# Substitutions in a nanobody against a Kurthia DUF2922 protein

The target is a DUF2922 domain-containing protein from Kurthia.

Target sequence: MSKVLKMTFNLLPKGTFVVAVDGVKADVTETEVRTVMESIKASGVFKPKAGEIDSIASAEIVEQTTTPVIA

Starting nanobody, numbered sequentially along the chain: QVQLVESGGGLVQAGGSLRLSCAASGRTDSLHAVGWFRRAPGKEREFVATILKQLGPTFYTDSVKGRFTISRDHAKNTVSLQMNSLRPEDTAVYYCAALSRIQKGVAPESWDYWGQGTRVTVSA

Structure prediction before any mutation:
């Protein structure tokens, strides 16, 4: 099924900022995810309105499976 | 060097859709991001959307969220902007742009490569 990569950053002075990637490849690695999160953190062009990105908080793969009950 | 060529602009009625394409050629492996900017008559160039090379995260300006979708075709070295629910205020010359390196604390205008632009006109 489709996978969504959810990358969460901590903000200064507070709060979080989430970047999601729909349809992320099945074999994505921790290294690839950390690399892209560090590049987002380093970039000045992707500043959220709520504040400045401080640190990496978490990253998750979200998968949804639909099982029909009534066919 | 990187060359960017836009296509897909035109005239459309409000509520309609257009799909812009940006073909990238040259030394594209070094690109960090490809994106779209637009310049409305009498206005400064503004950021619209971008997609990062690594894993493909996307970012949009607020006024186009939910209406525009940026996507990438790795095999064709193209980046597309699907523009739905177009409004007269979306009328602008749309530019494809590319950023070859992350630049800390730099304004969006520091993008390294630019296309010549494609005109989008949305009539009432």
């Amino acid at each position: 099924m489709s996978k969504v990569l959810k990358m969460t950053f901590n903000l200064l002075p507070k709060g979080t900022f989430v970047v999601a990637v729909d349809g992320v490849k099945a074999d994505v690695t921790e290294t690839e995810v950390r690399t892209v999160m560090e590049s987002i953190k380093a970039s000045g062009v992707f500043k959220p309105k709520a504040g400045e990105i401080d640190s990496i908080a978490s990253a998750e793969i979200v998968e949804q499976t639909t099982t029909p009950v009534i066919a | 060097q990187v060359q960017l060529v836009e296509s897909g602009g035109g005239l459309v009625q409000a509520g309609g859709s257009l799909r812009l394409s940006c073909a990238a050629s040259g030394r594209t492996d070094s690109l960090h991001a490809v994106g779209w900017f637009r310049r409305a008559p009498g206005k400064e160039r503004e950021f619209v959307a971008t997609i990062l090379k690594q894993l493909g995260p996307t970012f949009y300006t607020d006024s186009v969220k939910g209406r525009f979708t940026i996507s990438r075709d790795h095999a064709k070295n193209t980046v597309s902007l699907q523009m739905n629910s177009l409004r007269p205020e979306d009328t602008a010359v749309y530019y494809c742009a590319a950023l070859s390196r992350i630049q800390k604390g730099v304004a969006p205008e520091s993008w390294d490569y630019w296309g010549q632009g494609t005109r989008v006109t949305v009539s009432a």

All structures and binding effects here come from computation, not measurement.

## Trial 1

Which way does predicted binding move with p.Gln103Gly in the binder's CDR3? It stays about flat, so the starting design is kept.

Gln103 only grazes target Ser43, and glycine grazes Ala42 and Ser43, suggesting that the side chain contributes little. Elsewhere, binder Thr50 loses target Phe46, and binder Phe59 trades target Val19 and Ile40 for Lys47.

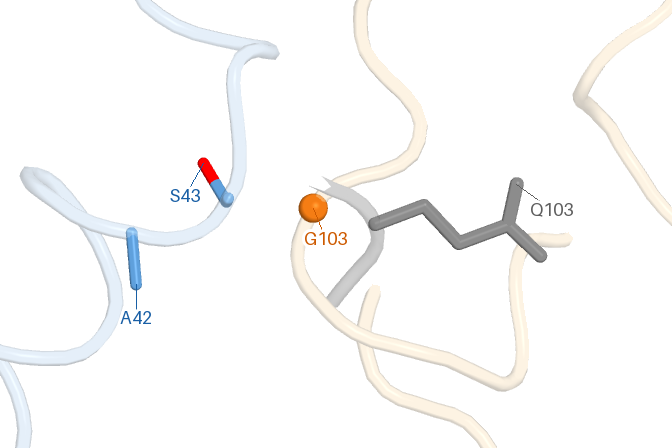
The p.Gln103Gly site, with the old residue in gray, the new one in orange, and target Ala42 and Ser43 in blue. Throughout, dashed lines are the polar contacts of just the one model drawn; the text follows the consensus of the predictions, so the two can differ.

## Trial 2

Could you say whether p.Leu55Ile in CDR2 is favourable for binding? No, it is predicted to be very unfavourable, and it is dropped.

Leu55 rests against target Val28, Glu32, Val33 and Val36, a largely hydrophobic patch. With isoleucine, the binder cannot be placed reliably. The two residues are equal in size, so isoleucine's branching close to the backbone may spoil the fit.

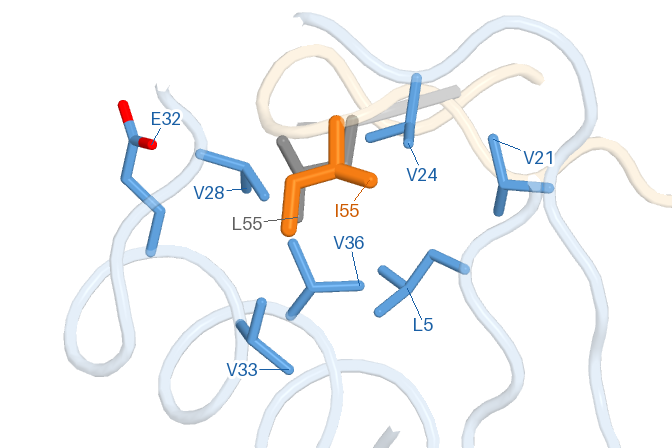
The p.Leu55Ile site with target residues including Val28, Glu32, Val33 and Val36.

## Trial 3

If we introduce p.Ile102Met in CDR3, should we expect the binder to improve? No, expect no meaningful change. Isoleucine stays.

Both side chains lie against Ser39 and Ser43 on the target helix. Methionine is longer and more flexible, but it finds no additional partner.

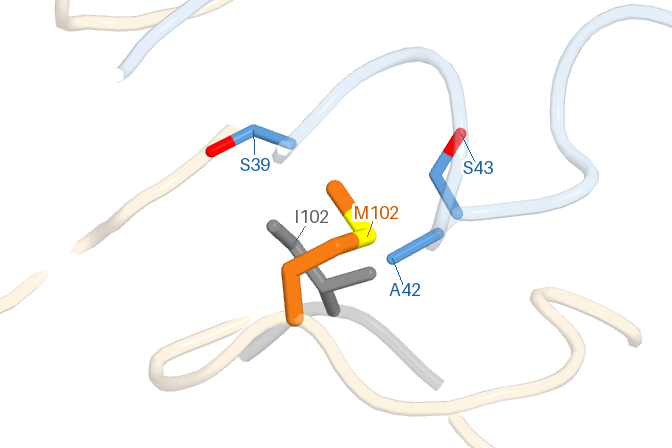
The p.Ile102Met site with target Ser39, Ala42 and Ser43.

## Trial 4

Does p.Gly56Asp in CDR2 make the binder stickier? No, it is modelled as about equally sticky, and glycine is retained.

Either residue only brushes target Val21, so the added charge probably lies clear of the packed interface. Binder Phe59 exchanges target Val19 and Ile40 for Lys47, and binder Trp111 gains target Val45, without a net benefit.

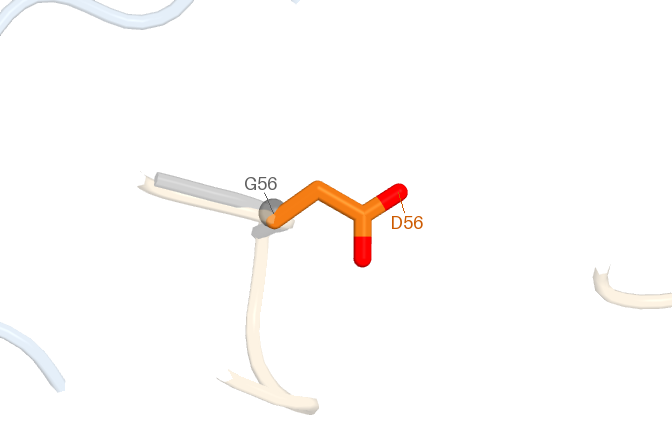
The p.Gly56Asp site, with no target residue near enough to be drawn.

## Trial 5

Would p.Ile102Leu in CDR3 compromise the binder's hold? That is unlikely, as the predicted hold is about the same. The substitution is not carried forward.

Leucine covers target Ser39 and Ser43 just as isoleucine does. Moving a branch point, so costly at binder position 55, is tolerated here.

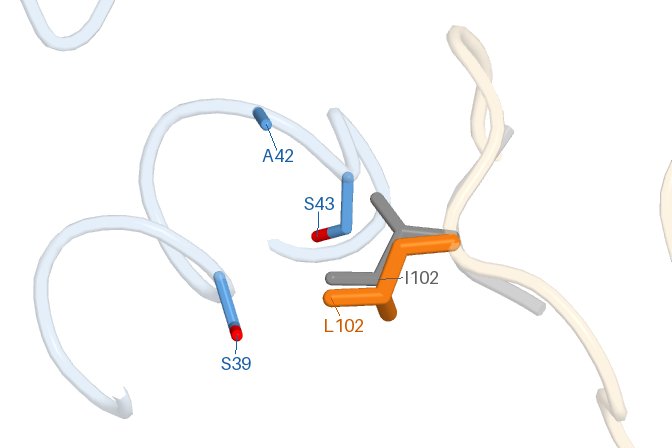
The p.Ile102Leu site with target Ser39, Ala42 and Ser43.

## Trial 6

Would p.Leu55His in CDR2 leave the nanobody binding any differently from the best design so far? Yes, it is predicted to bind far more weakly. Leucine stays.

Leucine's packing against target Val28, Glu32, Val33 and Val36 gives way to an uncertain binding arrangement. A flat, polar ring plausibly suits these valines poorly. Together with the isoleucine result, this suggests that both shape and hydrophobicity matter.

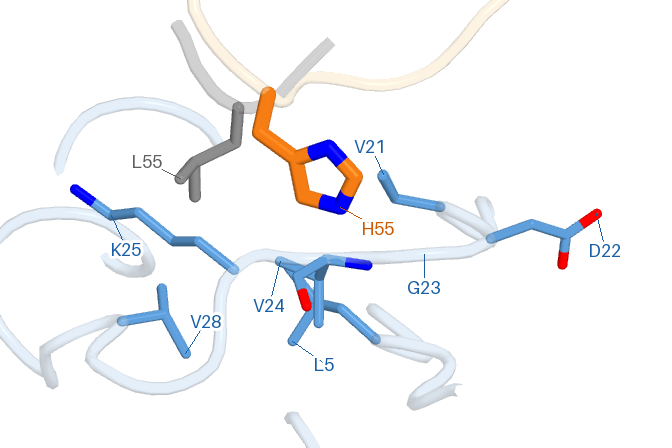
The p.Leu55His variant laid onto the earlier pose, near target residues including Leu5, Val21, Val24 and Val28.

## Trial 7

In which direction does p.Gly105Asn in CDR3 move binding? In neither, as computed binding stays roughly level. The starting design stands.

Gly105 has no consistent contact with the target, and asparagine only skims target Ser43. The short, polar side chain appears to fit without burying much surface.

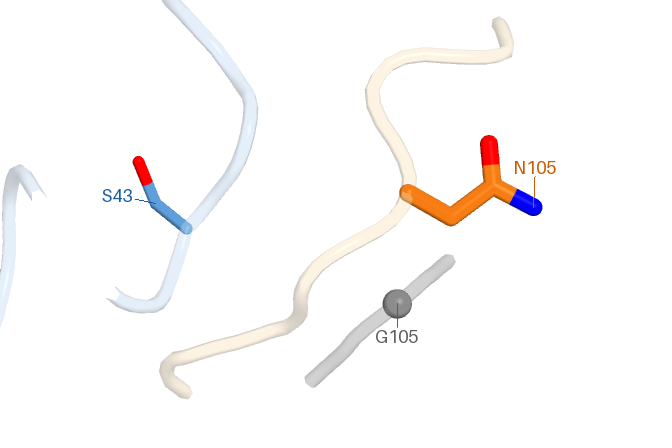
The p.Gly105Asn site beside target Ser43, with the old binder laid onto the new pose.

## Trial 8

Is p.Lys104Gly in CDR3 a favourable change for binding? It is predicted to be neutral, and it is not kept.

Lys104 makes only glancing contact with target Ala42, whereas glycine forms a backbone-to-backbone hydrogen bond with target Ser43. Binder Phe59 gains target Val45 but loses Val19 and Ile40, and binder Thr50 loses target Phe46. These gains and losses may cancel.

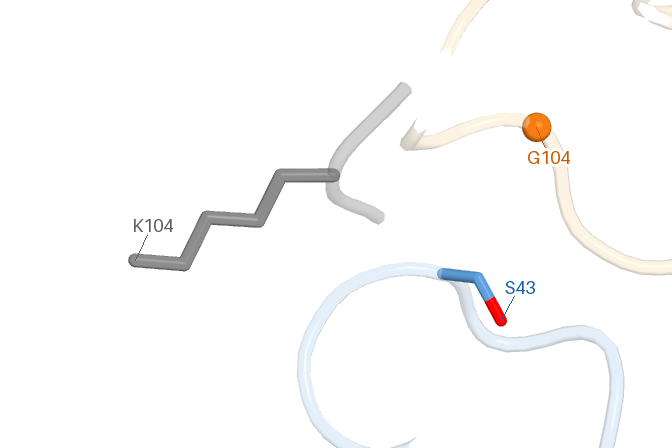
The p.Lys104Gly site beside target Ser43, with the old binder laid onto the new pose.

## Trial 9

Should we expect an improvement from p.Gly105Tyr in CDR3? No, expect a decline. Tyrosine is set aside.

Glycine has no steady target contact to lose, yet the tyrosine variant lacks a dependable placement, so contacts cannot explain the result. A large, rigid ring may be hard to accommodate here.

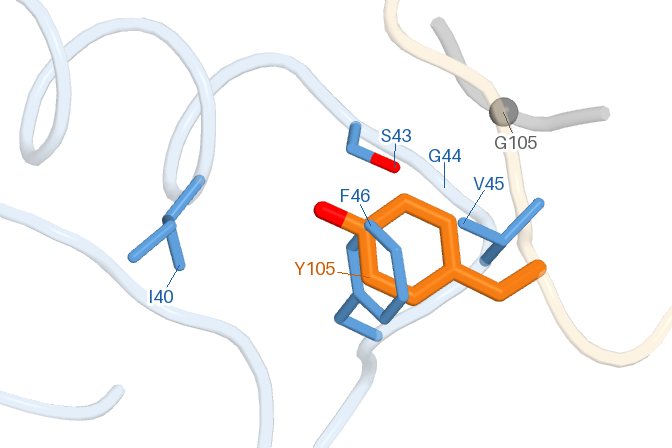
The p.Gly105Tyr variant laid onto the earlier pose, with target Ile40, Ser43, Gly44, Val45 and Phe46.

## Trial 10

Does p.Ile102Gln in CDR3 make the binder stickier? No, its predicted stickiness is about the same, and isoleucine remains.

Glutamine keeps the packing against target Ser39 and Ser43 and adds hydrogen bonds to the side chain and backbone of Ser39. Polar groups give up bonds to water when they pair, which may be why the new bonds bring no clear gain.

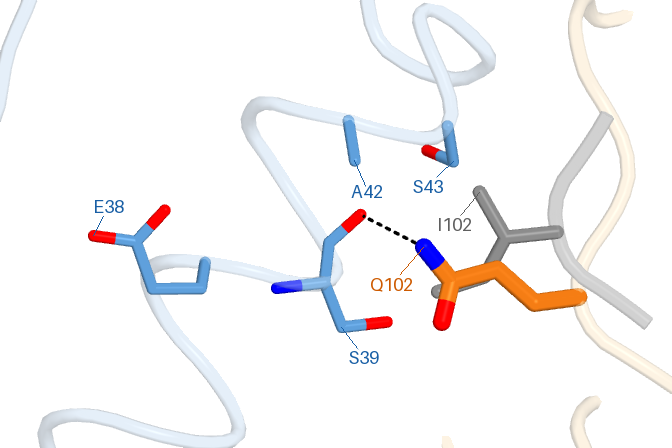
The p.Ile102Gln site with target Glu38, Ser39, Ala42 and Ser43.

## Trial 11

Would p.Gly105Leu in CDR3 compromise the binder's hold? That is unlikely, as the hold is predicted to tighten greatly. This becomes the best design so far.

Where glycine has no steady partner, leucine nestles against target Ser43 and Val45, and its backbone hydrogen-bonds to that of Ser43. Its aliphatic side chain may supply packing that asparagine lacks, without tyrosine's bulk.

Other changes may contribute. Binder His32 gains a hydrogen bond to target Ser39, while binder Phe47 and Leu52 meet target Val45 and Val36, respectively. Binder Thr50, Gln54 and Phe59 lose their respective contacts with target Phe46, Val36 and Val19.

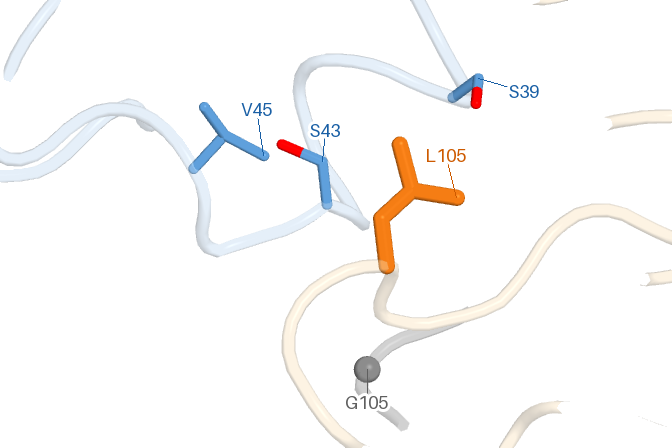
The p.Gly105Leu site with target Ser39, Ser43 and Val45, the old binder laid onto the new pose.

## Trial 12

Would p.Gln54Arg in CDR2 make binding any different from that of the best design so far? Yes, computed binding is far weaker, so glutamine stays.

Both residues lean on target Thr35, and the contacts do not explain the drop. Arginine's extra size or charge may be unwelcome, even with target Glu32 nearby.

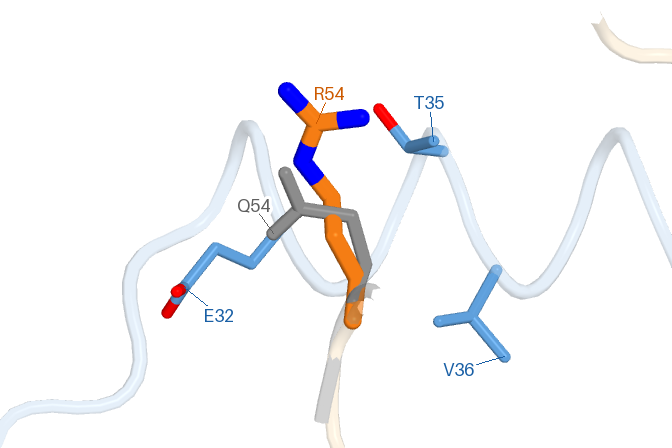
The p.Gln54Arg site with target Glu32, Thr35 and Val36.

## Trial 13

Which way does predicted binding move with p.Phe59Trp in CDR2? Sharply downward, and the substitution is dropped.

Phe59 sits among target Ile40, Val45 and Phe46. Tryptophan keeps Phe46 and reaches target Phe17 but loses Ile40 and Val45, while binder Leu105 also loses Val45. The larger ring system seems unable to settle into the same hydrophobic site.

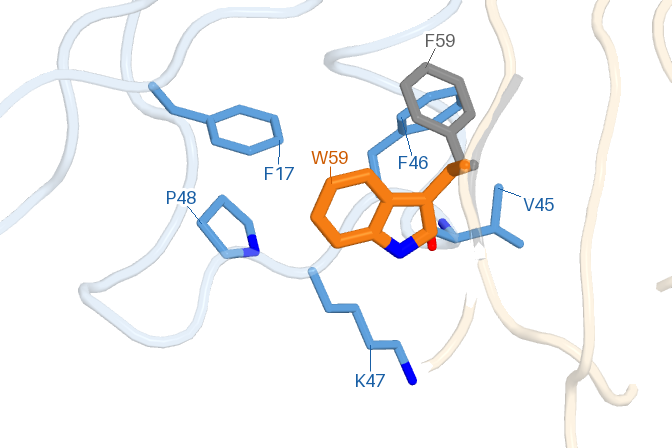
The p.Phe59Trp site with target residues including Phe17, Val45 and Phe46, the old binder laid onto the new pose.

## Trial 14

Could you say whether p.Phe59Tyr in CDR2 favours binding? No, it is modelled as strongly unfavourable. Phenylalanine is kept.

Tyrosine retains target Val45 and Phe46 and hydrogen-bonds to the backbone of target Lys47, but it loses Ile40. Among other rearrangements, binder Pro57 picks up Ile40, binder Leu52 moves from target Val36 to Phe46, and binder His32 loses its bond to target Ser39. Accommodating the hydroxyl may draw the ring away from its nonpolar seat.

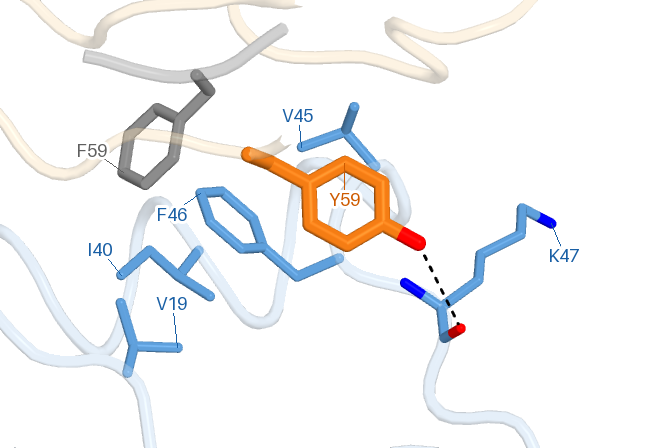
The p.Phe59Tyr site with target Val19, Ile40, Val45, Phe46 and Lys47.

## Trial 15

If we introduce p.Gln54Trp in CDR2, should we expect improvement? No, expect a large decline. The Leu105 design stands.

Gln54 rests against target Thr35, whereas the tryptophan variant yields no trustworthy arrangement of the complex. Both replacements tried here are larger than glutamine, which suggests limited room beside the helix.

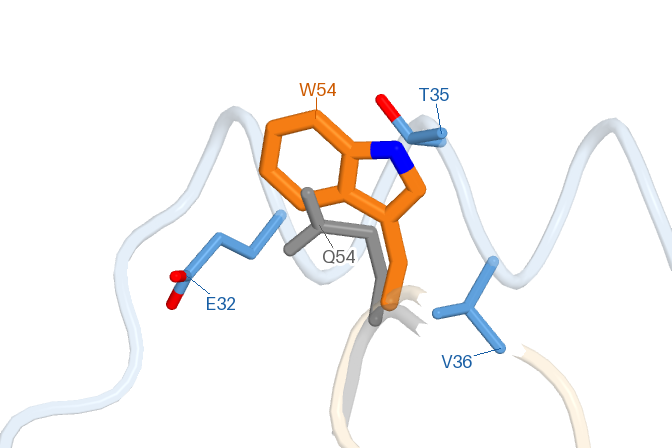
The p.Gln54Trp site with target Glu32, Thr35 and Val36.

## Trial 16

Does p.Leu105Arg in CDR3 make the binder stickier? Yes, it is predicted to be stickier, and the substitution is kept.

Leucine's contacts with target Ser43 and Val45 give way to packing against target Ala42 and a hydrogen bond to its backbone. Arginine combines a flexible aliphatic stem with hydrogen-bond donors, which may suit the exposed carbonyls at the end of a helix.

The binder also shifts, so the gain may not be purely local. Its Gln54 gains target Glu32 and Val36, and its Leu52 moves from target Val36 to Ser39. Binder His32 loses its bond to Ser39, and binder Leu55 loses target Val33.

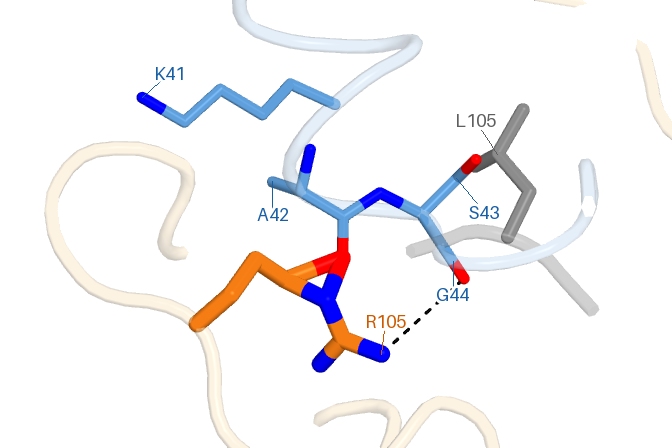
The p.Leu105Arg site with target Lys41, Ala42, Ser43 and Gly44, the old binder laid onto the new pose.

## The final design and the target's preferences

The best design overall comes from trial 16 and differs from the start only by p.Gly105Arg. It is predicted to bind far better than the start, with moderate confidence in the modelled interface.

Final sequence: QVQLVESGGGLVQAGGSLRLSCAASGRTDSLHAVGWFRRAPGKEREFVATILKQLGPTFYTDSVKGRFTISRDHAKNTVSLQMNSLRPEDTAVYYCAALSRIQKRVAPESWDYWGQGTRVTVSA

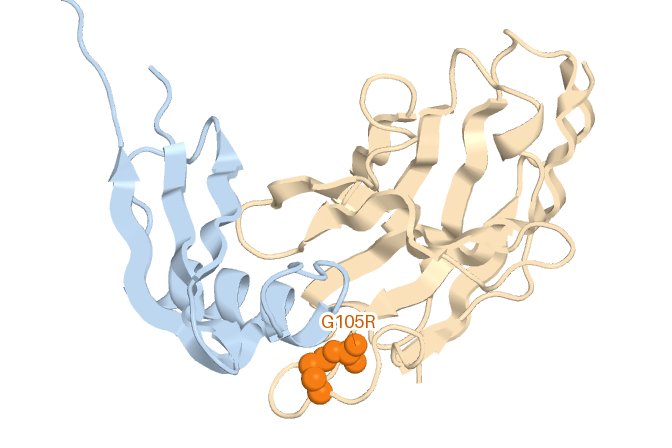
The final complex, with the target in pale blue, the binder in pale orange and the side chain introduced by p.Gly105Arg as orange spheres.

In CDR2, the predictions favour keeping Gln54 against target Glu32, Thr35 and Val36, and Leu55 against target Lys25, Val28, Glu32 and Val36. They also favour Phe59 in the hydrophobic site formed by target Val19, Val21, Ile40 and Phe46.

In CDR3, they favour a side chain at position 105 that can pack against the end of the target helix: leucine or, better still, arginine. Position 102 accepts isoleucine, leucine, methionine or glutamine in the starting design. Other binder residues also meet the target, including Phe47 and Trp111 at target Val45, but their preferences are untested.

The predictions argue against larger residues at binder position 54, isoleucine or histidine at 55, a bigger or hydroxylated ring at 59, and tyrosine at 105. They favour preserving close nonpolar packing over trading it for an extra hydrogen bond.